Target, an AMP-dependent synthetase/ligase domain-containing protein from Euteleostomi: MLIGDKRKFLSMLLTLKCACNAETMEPTDELSLEAVEYCQQLGSQATKVSDIIGGKDKEIYRSIQEGIDHVNSRAISNAQRIQKWAVLGRDFSIAGGELGPTMKLRRSVVLEMYHKEIESFYTE

Starting binder, a 122-residue nanobody: QVQLQESGGGLVQAGGSLRLSCAAAGRTDSIAGMGWFRQAPGKEREFVGTMLLLSGSTYYADSVKGRFIISRDNAKNTVYLQMNSLKPEDTAVYYCAARARVGGEGIFTIYWGQGTQVTVSS

Computed backbone of the complex, before any changes:
């Protein structure tokens, strides 16, 4: 999710695709099979989101930063550059309230739940 | 840790009303949202509704919109589910769920109550 309305620069919250609990339909700490395969292509052996977050997985974080640098090469001002980002510990879900019934992101929910992470991007 | 205790379940006739309560204990300052799921016999547990505790904003499953209302006490330690115009299809075990921040930044988990039975007779 991209953040930056009325800010000096853009920031981003990222989620990784996770396996869901079959009973509750809630995302777990376990990466989806597809996400594990993608991590392996990047040189990572991670199987859990908790193995990656907080910069623990340098291969995944390098790959994310490279993608962001590519996008930023097209920015014409500082306000258009993604300068801060974080990988969240859980994927967004209907059960968590981040997604509506049509699978659309509810930005107001994410902004409230992750307000500490978002404000930390702009207080450094 | 967060502990949740549901109460208020029971038997009610179709068209009736029932109010569930969920009291939170432990690290309640870590809770960002509280809500309700339900599970009927032989079915998967399904989302009913949730409340974001900072704003009080609520979100509901389509099957209960307009009939169920989530509210809270002033201390934000207890949430309620007001169930109106109950149908036999609403018969289920109802679980309270708390979304709480744990560990490092951006890490949330869900704590579950033990459930309370709601039975709607026709």
């Amino acid at each position: 999710m991209l953040i930056g309305d009325k800010r000096k620069f853009l920031s981003m919250l990222l989620t990784l695709k996770c396996a869901c609990n079959a009973e509750t339909m809630e995302p777990t700490d376990e990466l989806s099979l597809e996400a594990v395969e993608y991590c392996q292509q990047l040189g990572s052996q991670a199987t859990k989101v908790s193995d990656i977050i907080g910069g623990k997985d340098k291969e995944i974080y390098r790959s994310i930063q490279e993608g962001i640098d590519h996008v930023n090469s097209r920015a014409i001002s500082n306000a258009q550059r993604i300068q801060k980002w974080a990988v969240l510990g859980r994927d967004f879900s209907i059960a968590g309230g981040e997604l509506g019934p049509t699978m659309k992101l509810r930005r107001s929910v994410v902004l409230e739940m992750y307000h500490k992470e978002i404000e930390s991007f702009y207080t450094e | 840790q967060v502990q949740l205790q549901e109460s208020g379940g029971g038997l009610v006739q179709a068209g009736g009303s029932l109010r569930l309560s969920c009291a939170a204990a432990g690290r309640t300052d870590s809770i960002a949202g509280m809500g309700w799921f339900r599970q009927a016999p032989g079915k998967e547990r399904e989302f009913v509704g949730t409340m974001l505790l900072l704003s009080g904003s609520t979100y509901y499953a389509d099957s209960v919109k307009g009939r169920f209302i989530i509210s809270r006490d002033n201390a934000k330690n207890t949430v309620y589910l007001q169930m109106n115009s109950l149908k036999p299809e609403d018969t289920a075990v109802y679980y309270c769920a708390a979304r709480a921040r744990v560990g490092g930044e951006g890490i949330f988990t869900i704590y579950w109550g033990q459930g309370t039975q709601v039975t709607v007779s026709s």

The site combines the target's helical residues from Ser108 to Glu117 with nearby loops, including those bearing Thr24, Glu26, Gly96 and Arg106. Numbering runs sequentially along each chain, without an antibody scheme, and every change is in the binder. All structures and outcomes come from computational comparisons of modelled complexes, and none is measured. The starting binder is the first lead.

## Design 1

Binder Leu52 (CDR2) rests against target Val109, Glu112 and Met113, and binder Ile110 (CDR3) against target Glu26. Is there any binding penalty from p.Leu52Phe + p.Ile110Leu?

Prediction: Yes, a penalty. The model finds no reliable placement for this binder, so contacts cannot show which change is responsible.

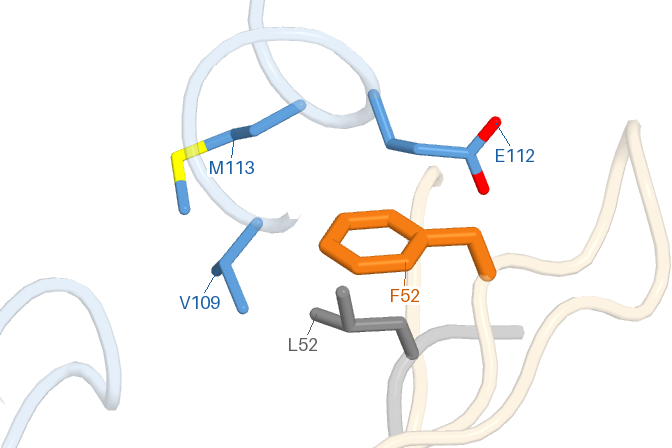
p.Leu52Phe near target Val109, Glu112 and Met113, with the old side chain gray, the new one orange and target residues blue. Dashes in these pictures mark polar contacts in a single prediction; the description keeps to bonds found in a majority of the models.

## Design 2

Binder Gly33 (CDR1) makes no lasting target contact. Relative to the current lead, is p.Gly33Leu a tighter or a looser binder?

Prediction: Tighter, and it becomes the lead. Leu33 meets target Met113, probably filling space that glycine leaves empty. Binder Phe47 also reaches target Pro101 and Arg106, and binder Ile110 reaches target Gly96.

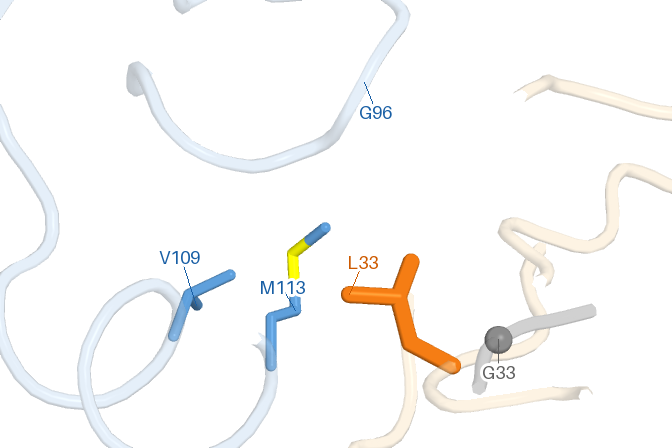
p.Gly33Leu beside target Gly96, Val109 and Met113.

## Design 3

The backbone of binder Gly106 (CDR3) hydrogen-bonds to target Glu117 and the target Gly89 backbone. What is the binding outcome of p.Gly106Pro?

Prediction: An improvement, carried forward. Proline keeps the Gly89 bond and trades the other for packing against target Leu88, Tyr114 and Glu117. Its ring probably adds buried surface while stiffening the loop.

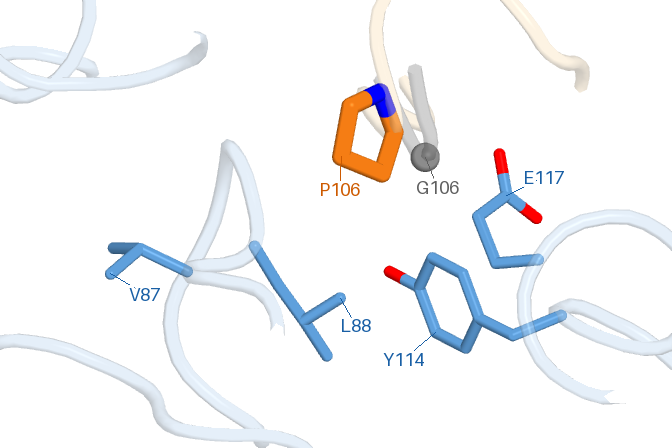
p.Gly106Pro beside target Leu88, Tyr114 and Glu117.

## Design 4

Binder Arg99 (CDR3) forms a salt bridge with target Glu98, bonds to the target Gly96 backbone and touches target Met113. Binder Pro106 sits against target Leu88, Tyr114 and Glu117. Would p.Arg99Leu + p.Pro106Gly make a stronger or a weaker candidate?

Prediction: Much weaker, it seems, with no dependable pose. Earlier leads dock with glycine at 106, so suspicion falls on losing arginine's polar contacts, though that change is not tested alone.

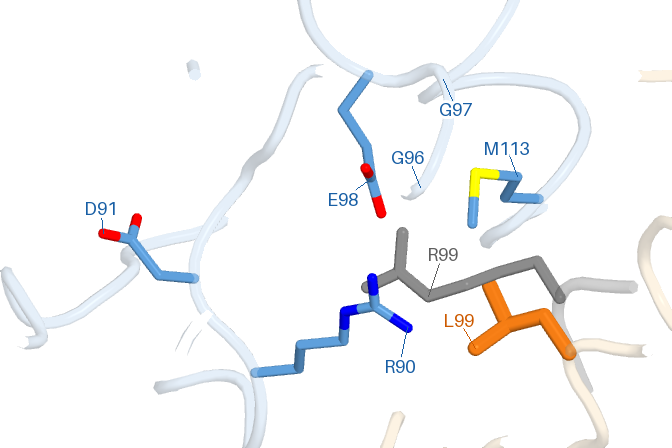
p.Arg99Leu near target Gly96, Glu98 and Met113.

## Design 5

Binder Leu54 (CDR2) touches target Glu112 and bonds to it through the backbone, while binder Thr109 (CDR3) only grazes target Arg90. In the model, does p.Leu54Met + p.Thr109Asp tighten or loosen the complex?

Prediction: It tightens the complex, and both changes stay. Met54 repeats leucine's contacts, while Asp109 forms a salt bridge with Arg90. The charge pair is a plausible cause, but the changes are not separated.

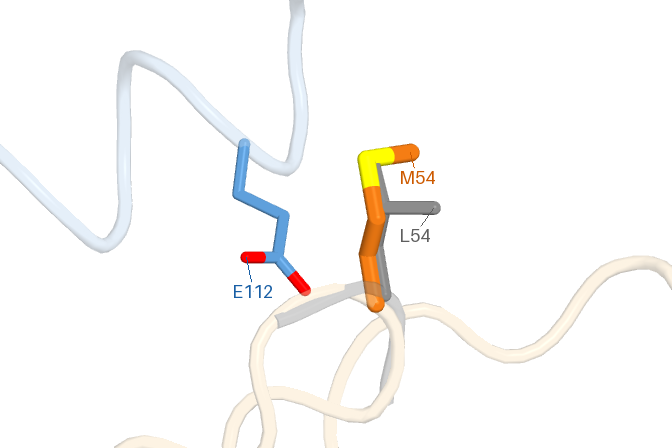
p.Leu54Met beside target Glu112.

## Design 6

Binder Arg101 (CDR3) pairs with target Glu117 and bonds to the target Met113 backbone, though it lies near positive target Lys116. Binder Pro106 contacts target Leu88, Tyr114 and Glu117. Does p.Arg101Trp + p.Pro106Val cost any binding?

Prediction: Yes, a great deal. The binder shifts to another pose, with Trp101 on target Glu66, Gly67 and His70, and Val106 on target Met12 and Ile68. Removing both sets of contacts around Glu117 probably unseats CDR3.

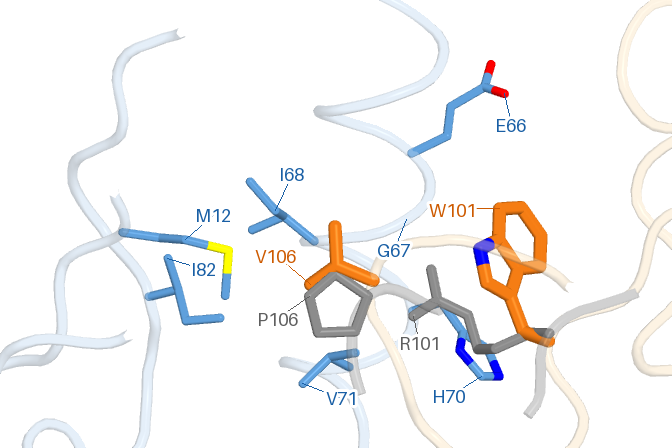
p.Arg101Trp + p.Pro106Val near target Met12, Glu66, Ile68 and His70, with the old binder laid onto the new pose.

## Design 7

Binder Thr50 (CDR2) brushes target Arg106, and binder Ile110 lies on target Glu26, Ala95 and Gly96. Is p.Thr50Asp + p.Ile110Phe tighter or looser than the current lead?

Prediction: Tighter, so it takes the lead. Asp50 forms a salt bridge with Arg106, and Phe110 extends the packing to target Pro27 and Arg90. Either gain may offset the contacts that binder Leu33 and Phe47 give up.

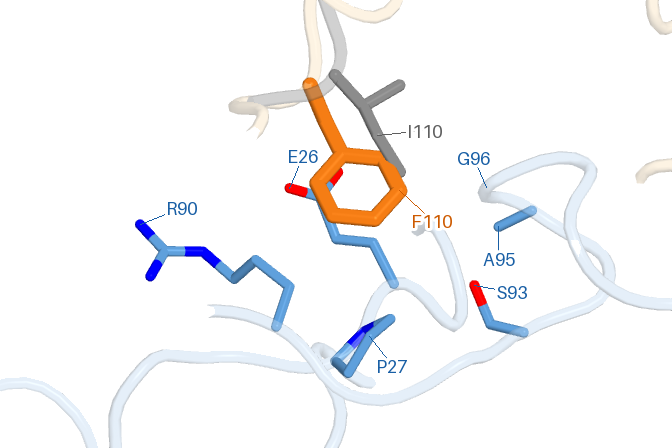
p.Ile110Phe among target Glu26, Pro27, Arg90, Ala95 and Gly96.

## Design 8

Binder Leu53 (CDR2) hydrogen-bonds to target Glu112 through its backbone. How does binding respond to p.Leu53Asp?

Prediction: With a large reduction. The bond survives, but aspartate puts a negative charge beside Glu112, and repulsion is the likely problem. Further away, binder Arg101 loses its bonds to target Met113 and Glu117.

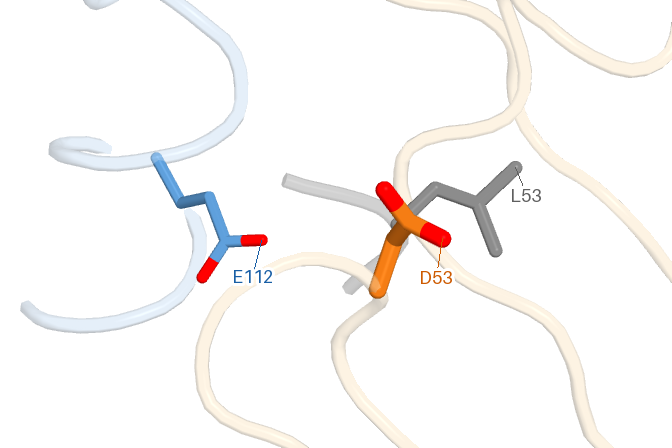
p.Leu53Asp beside target Glu112.

## Design 9

Binder Pro106 lies against target Leu88, Tyr114 and Glu117, and binder Asp109 pairs with target Arg90. Would reverting both, p.Pro106Gly + p.Asp109Thr, give a stronger or a weaker candidate?

Prediction: Weaker, it seems. Gly106 regains a backbone bond to Glu117, but the proline's packing and the salt bridge disappear. Both losses probably count.

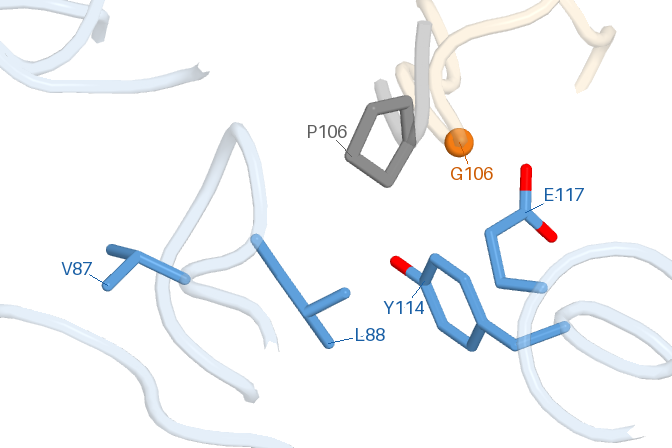
p.Pro106Gly beside target Leu88, Tyr114 and Glu117.

## Design 10

Binder Arg101 holds target Glu117 and the target Met113 backbone, while binder Phe110 covers target Glu26, Pro27, Arg90, Ala95 and Gly96. Does p.Arg101Gly + p.Phe110Trp tighten or loosen the modelled complex?

Prediction: It loosens the complex greatly. Gly101 makes no lasting contact, and Trp110, although larger, misses Arg90 and Ala95. As in design 6, losing Arg101 is a likely but unisolated cause.

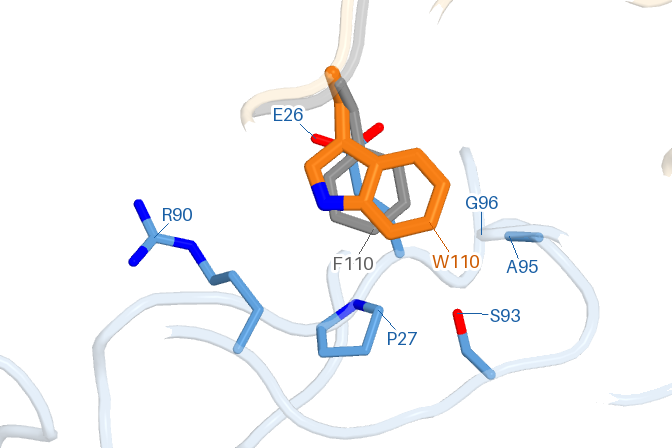
p.Phe110Trp near target Glu26, Pro27, Arg90, Ala95 and Gly96.

## Design 11

Binder Leu52 now rests on target Ser108, Val109 and Glu112. Does p.Leu52Ile carry a binding penalty?

Prediction: Yes. Isoleucine touches the same residues, yet binder Leu53, Met54 and Ser55 all lose their backbone bonds to Glu112. Branching close to the backbone may nudge CDR2 out of position.

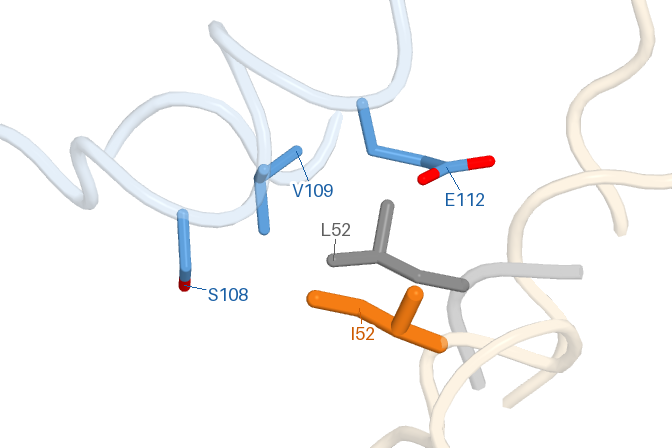
p.Leu52Ile against target Ser108, Val109 and Glu112.

## Design 12

Binder Tyr59 (CDR2) leans on target Arg106. Compared with the current lead, does p.Tyr59Leu bind more tightly or more loosely?

Prediction: Far more loosely. Leucine still touches Arg106, but binder Leu53 and Ser55 lose their backbone bonds to target Glu112, and binder Arg101 pairs with that glutamate. A flat ring against the arginine may help seat CDR2.

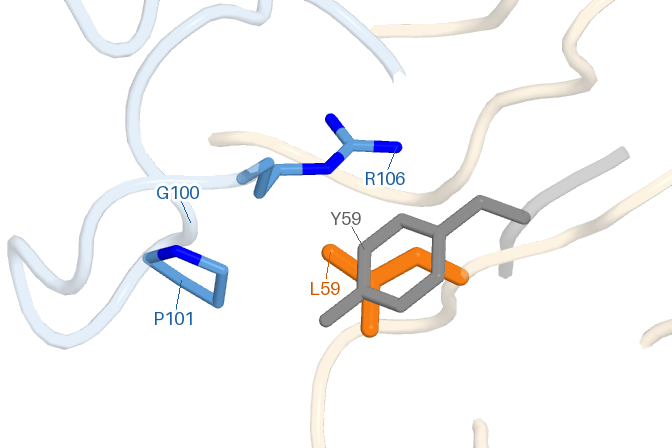
p.Tyr59Leu near target Gly100, Pro101 and Arg106.

## Design 13

Binder Ser55 (CDR2) bonds to target Glu112 through both backbone and side chain. Binder Pro106 contacts target Leu88, Gly89, Tyr114 and Glu117. What does p.Ser55Asn + p.Pro106Arg do to binding?

Prediction: It reduces it. Neither new residue keeps a stable contact, and binder Leu53 and Met54 also release Glu112. The longer side chains may not fit where compact ones did.

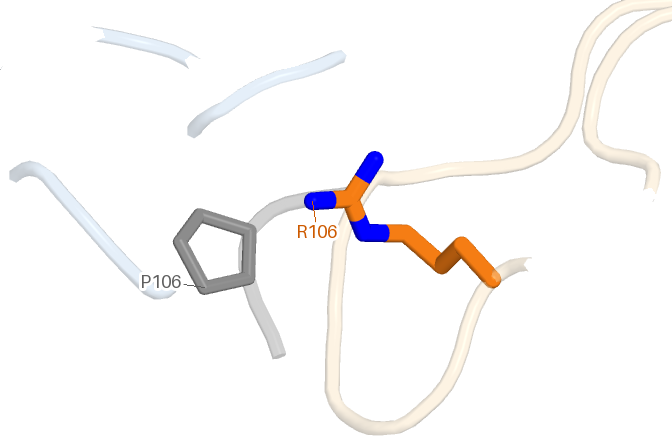
p.Pro106Arg, with the old binder laid onto the new pose and no target residue close enough to draw.

## Design 14

Binder Leu33 now only skims target Gly96, Gly97 and Val109, while binder Leu52 lies on target Ser108, Val109 and Glu112. Is p.Leu33Asp + p.Leu52Arg a stronger or a weaker candidate?

Prediction: Much weaker, it seems, and no trustworthy pose emerges. Burying aspartate or crowding in a long arginine could each be costly, but there are no contacts to decide between them.

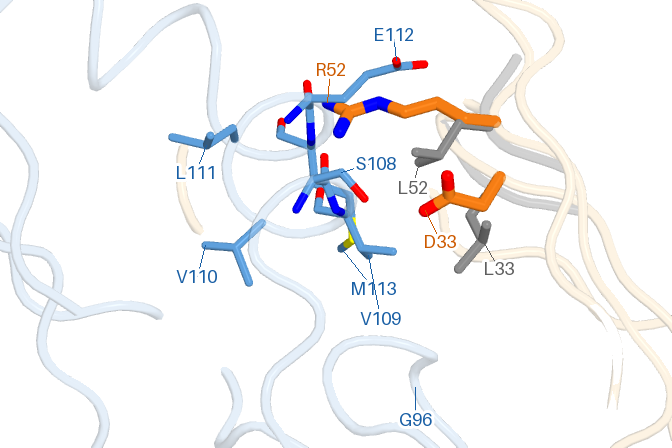
p.Leu33Asp + p.Leu52Arg laid onto the earlier design's pose, near target Gly96, Val109, Glu112 and Met113.

## Design 15

Binder Glu105 (CDR3) makes only glancing contact with target Ile53 and Glu117. In the model, does p.Glu105Tyr tighten or loosen the complex?

Prediction: Neither, so the current lead stays. Tyrosine touches target Ile53, Gly54 and Val87 and hydrogen-bonds to target Tyr61 and the Gly54 and Val87 backbones. Binder Ile107 loses target Gly89, but the contacts do not really explain the lack of gain.

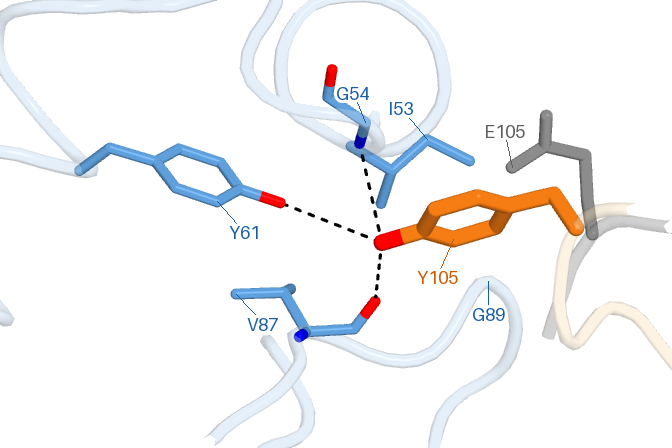
p.Glu105Tyr among target Ile53, Gly54, Tyr61 and Val87.

## Design 16

Binder Leu52 again starts against target Ser108, Val109 and Glu112. Is there any binding penalty from p.Leu52Glu?

Prediction: None, and no bonus either, so it is not kept. Glutamate preserves the packing and adds a hydrogen bond to Ser108, which may balance repulsion from Glu112. Like leucine, it does not branch next to the backbone.

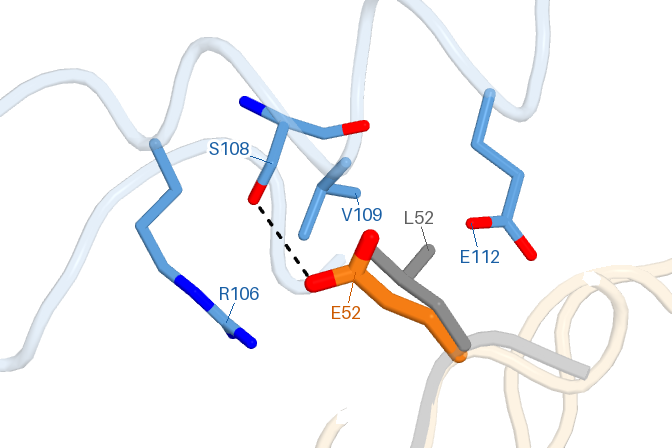
p.Leu52Glu beside target Ser108, Val109 and Glu112.

## Design 17

Binder Tyr59 lies against target Arg106. Is p.Tyr59Val a tighter or a looser binder than the current lead?

Prediction: Much looser. Valine still reaches Arg106, but binder residues 53 to 55 lose their backbone bonds to target Glu112. As with leucine, an aliphatic side chain appears unable to keep CDR2 seated.

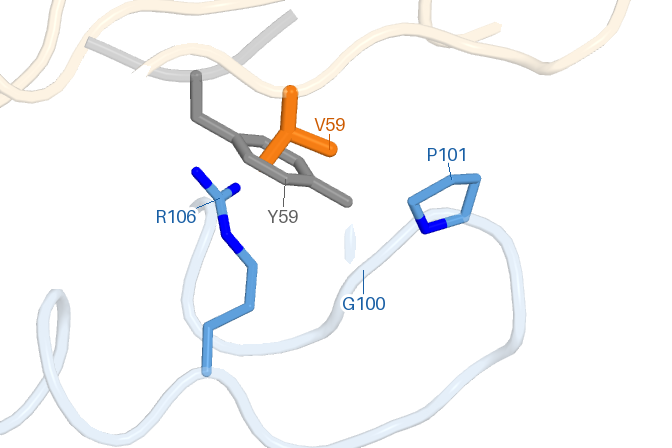
p.Tyr59Val near target Gly100, Pro101 and Arg106.

## Design 18

The backbone of binder Leu53 bonds to target Glu112, and binder Tyr59 touches target Arg106. What is the binding outcome of p.Leu53Tyr + p.Tyr59His?

Prediction: No meaningful shift, and the current lead stands. Both contacts persist. Histidine's flat ring may stand in for tyrosine's, and uncharged Tyr53 avoids repelling Glu112, though the two effects could mask each other.

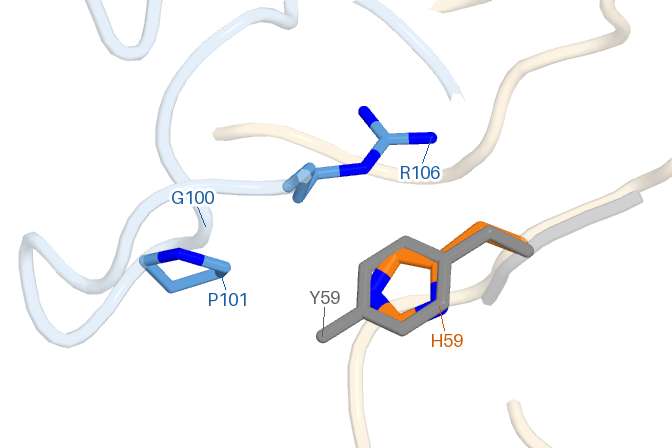
p.Tyr59His near target Gly100, Pro101 and Arg106.

## The overall best design

Design 7 is the best, with a confidently modelled interface and far better predicted binding than the start. It carries p.Gly33Leu + p.Thr50Asp + p.Leu54Met + p.Gly106Pro + p.Thr109Asp + p.Ile110Phe.

Its sequence: QVQLQESGGGLVQAGGSLRLSCAAAGRTDSIALMGWFRQAPGKEREFVGDMLLMSGSTYYADSVKGRFIISRDNAKNTVYLQMNSLKPEDTAVYYCAARARVGGEPIFDFYWGQGTQVTVSS

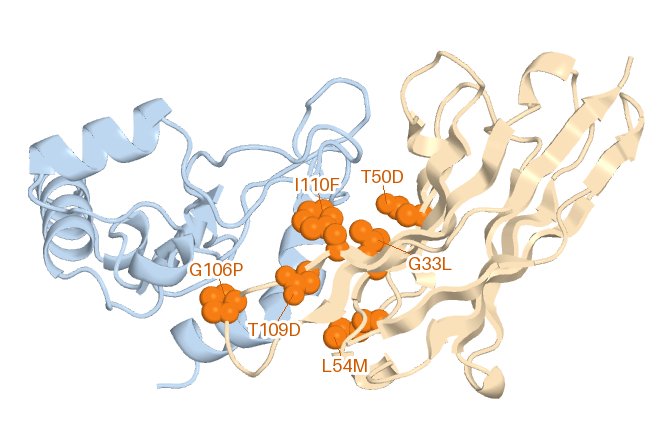
The whole final complex, with the target pale blue, the binder pale orange and side chains that differ from the start as orange spheres.

## What this target wants

The predictions favor matched charges: binder Arg99 and Arg101 facing target Glu98 and Glu117, and binder Asp50 and Asp109 facing target Arg106 and Arg90. They also favor binder Pro106 against target Leu88 and Tyr114, Phe110 across the target loops at Pro27 and Ala95, and leucine over glycine at binder position 33. Only the gains at 33 and 106 are isolated by single changes.

In CDR2, the models favor keeping the backbone of residues 53 to 55 bonded to target Glu112, apparently helped by leucine or glutamate at 52, serine at 55 and an aromatic ring at 59. They argue against isoleucine at binder position 52, aspartate at 53, leucine or valine at 59, and designs that give up either CDR3 arginine.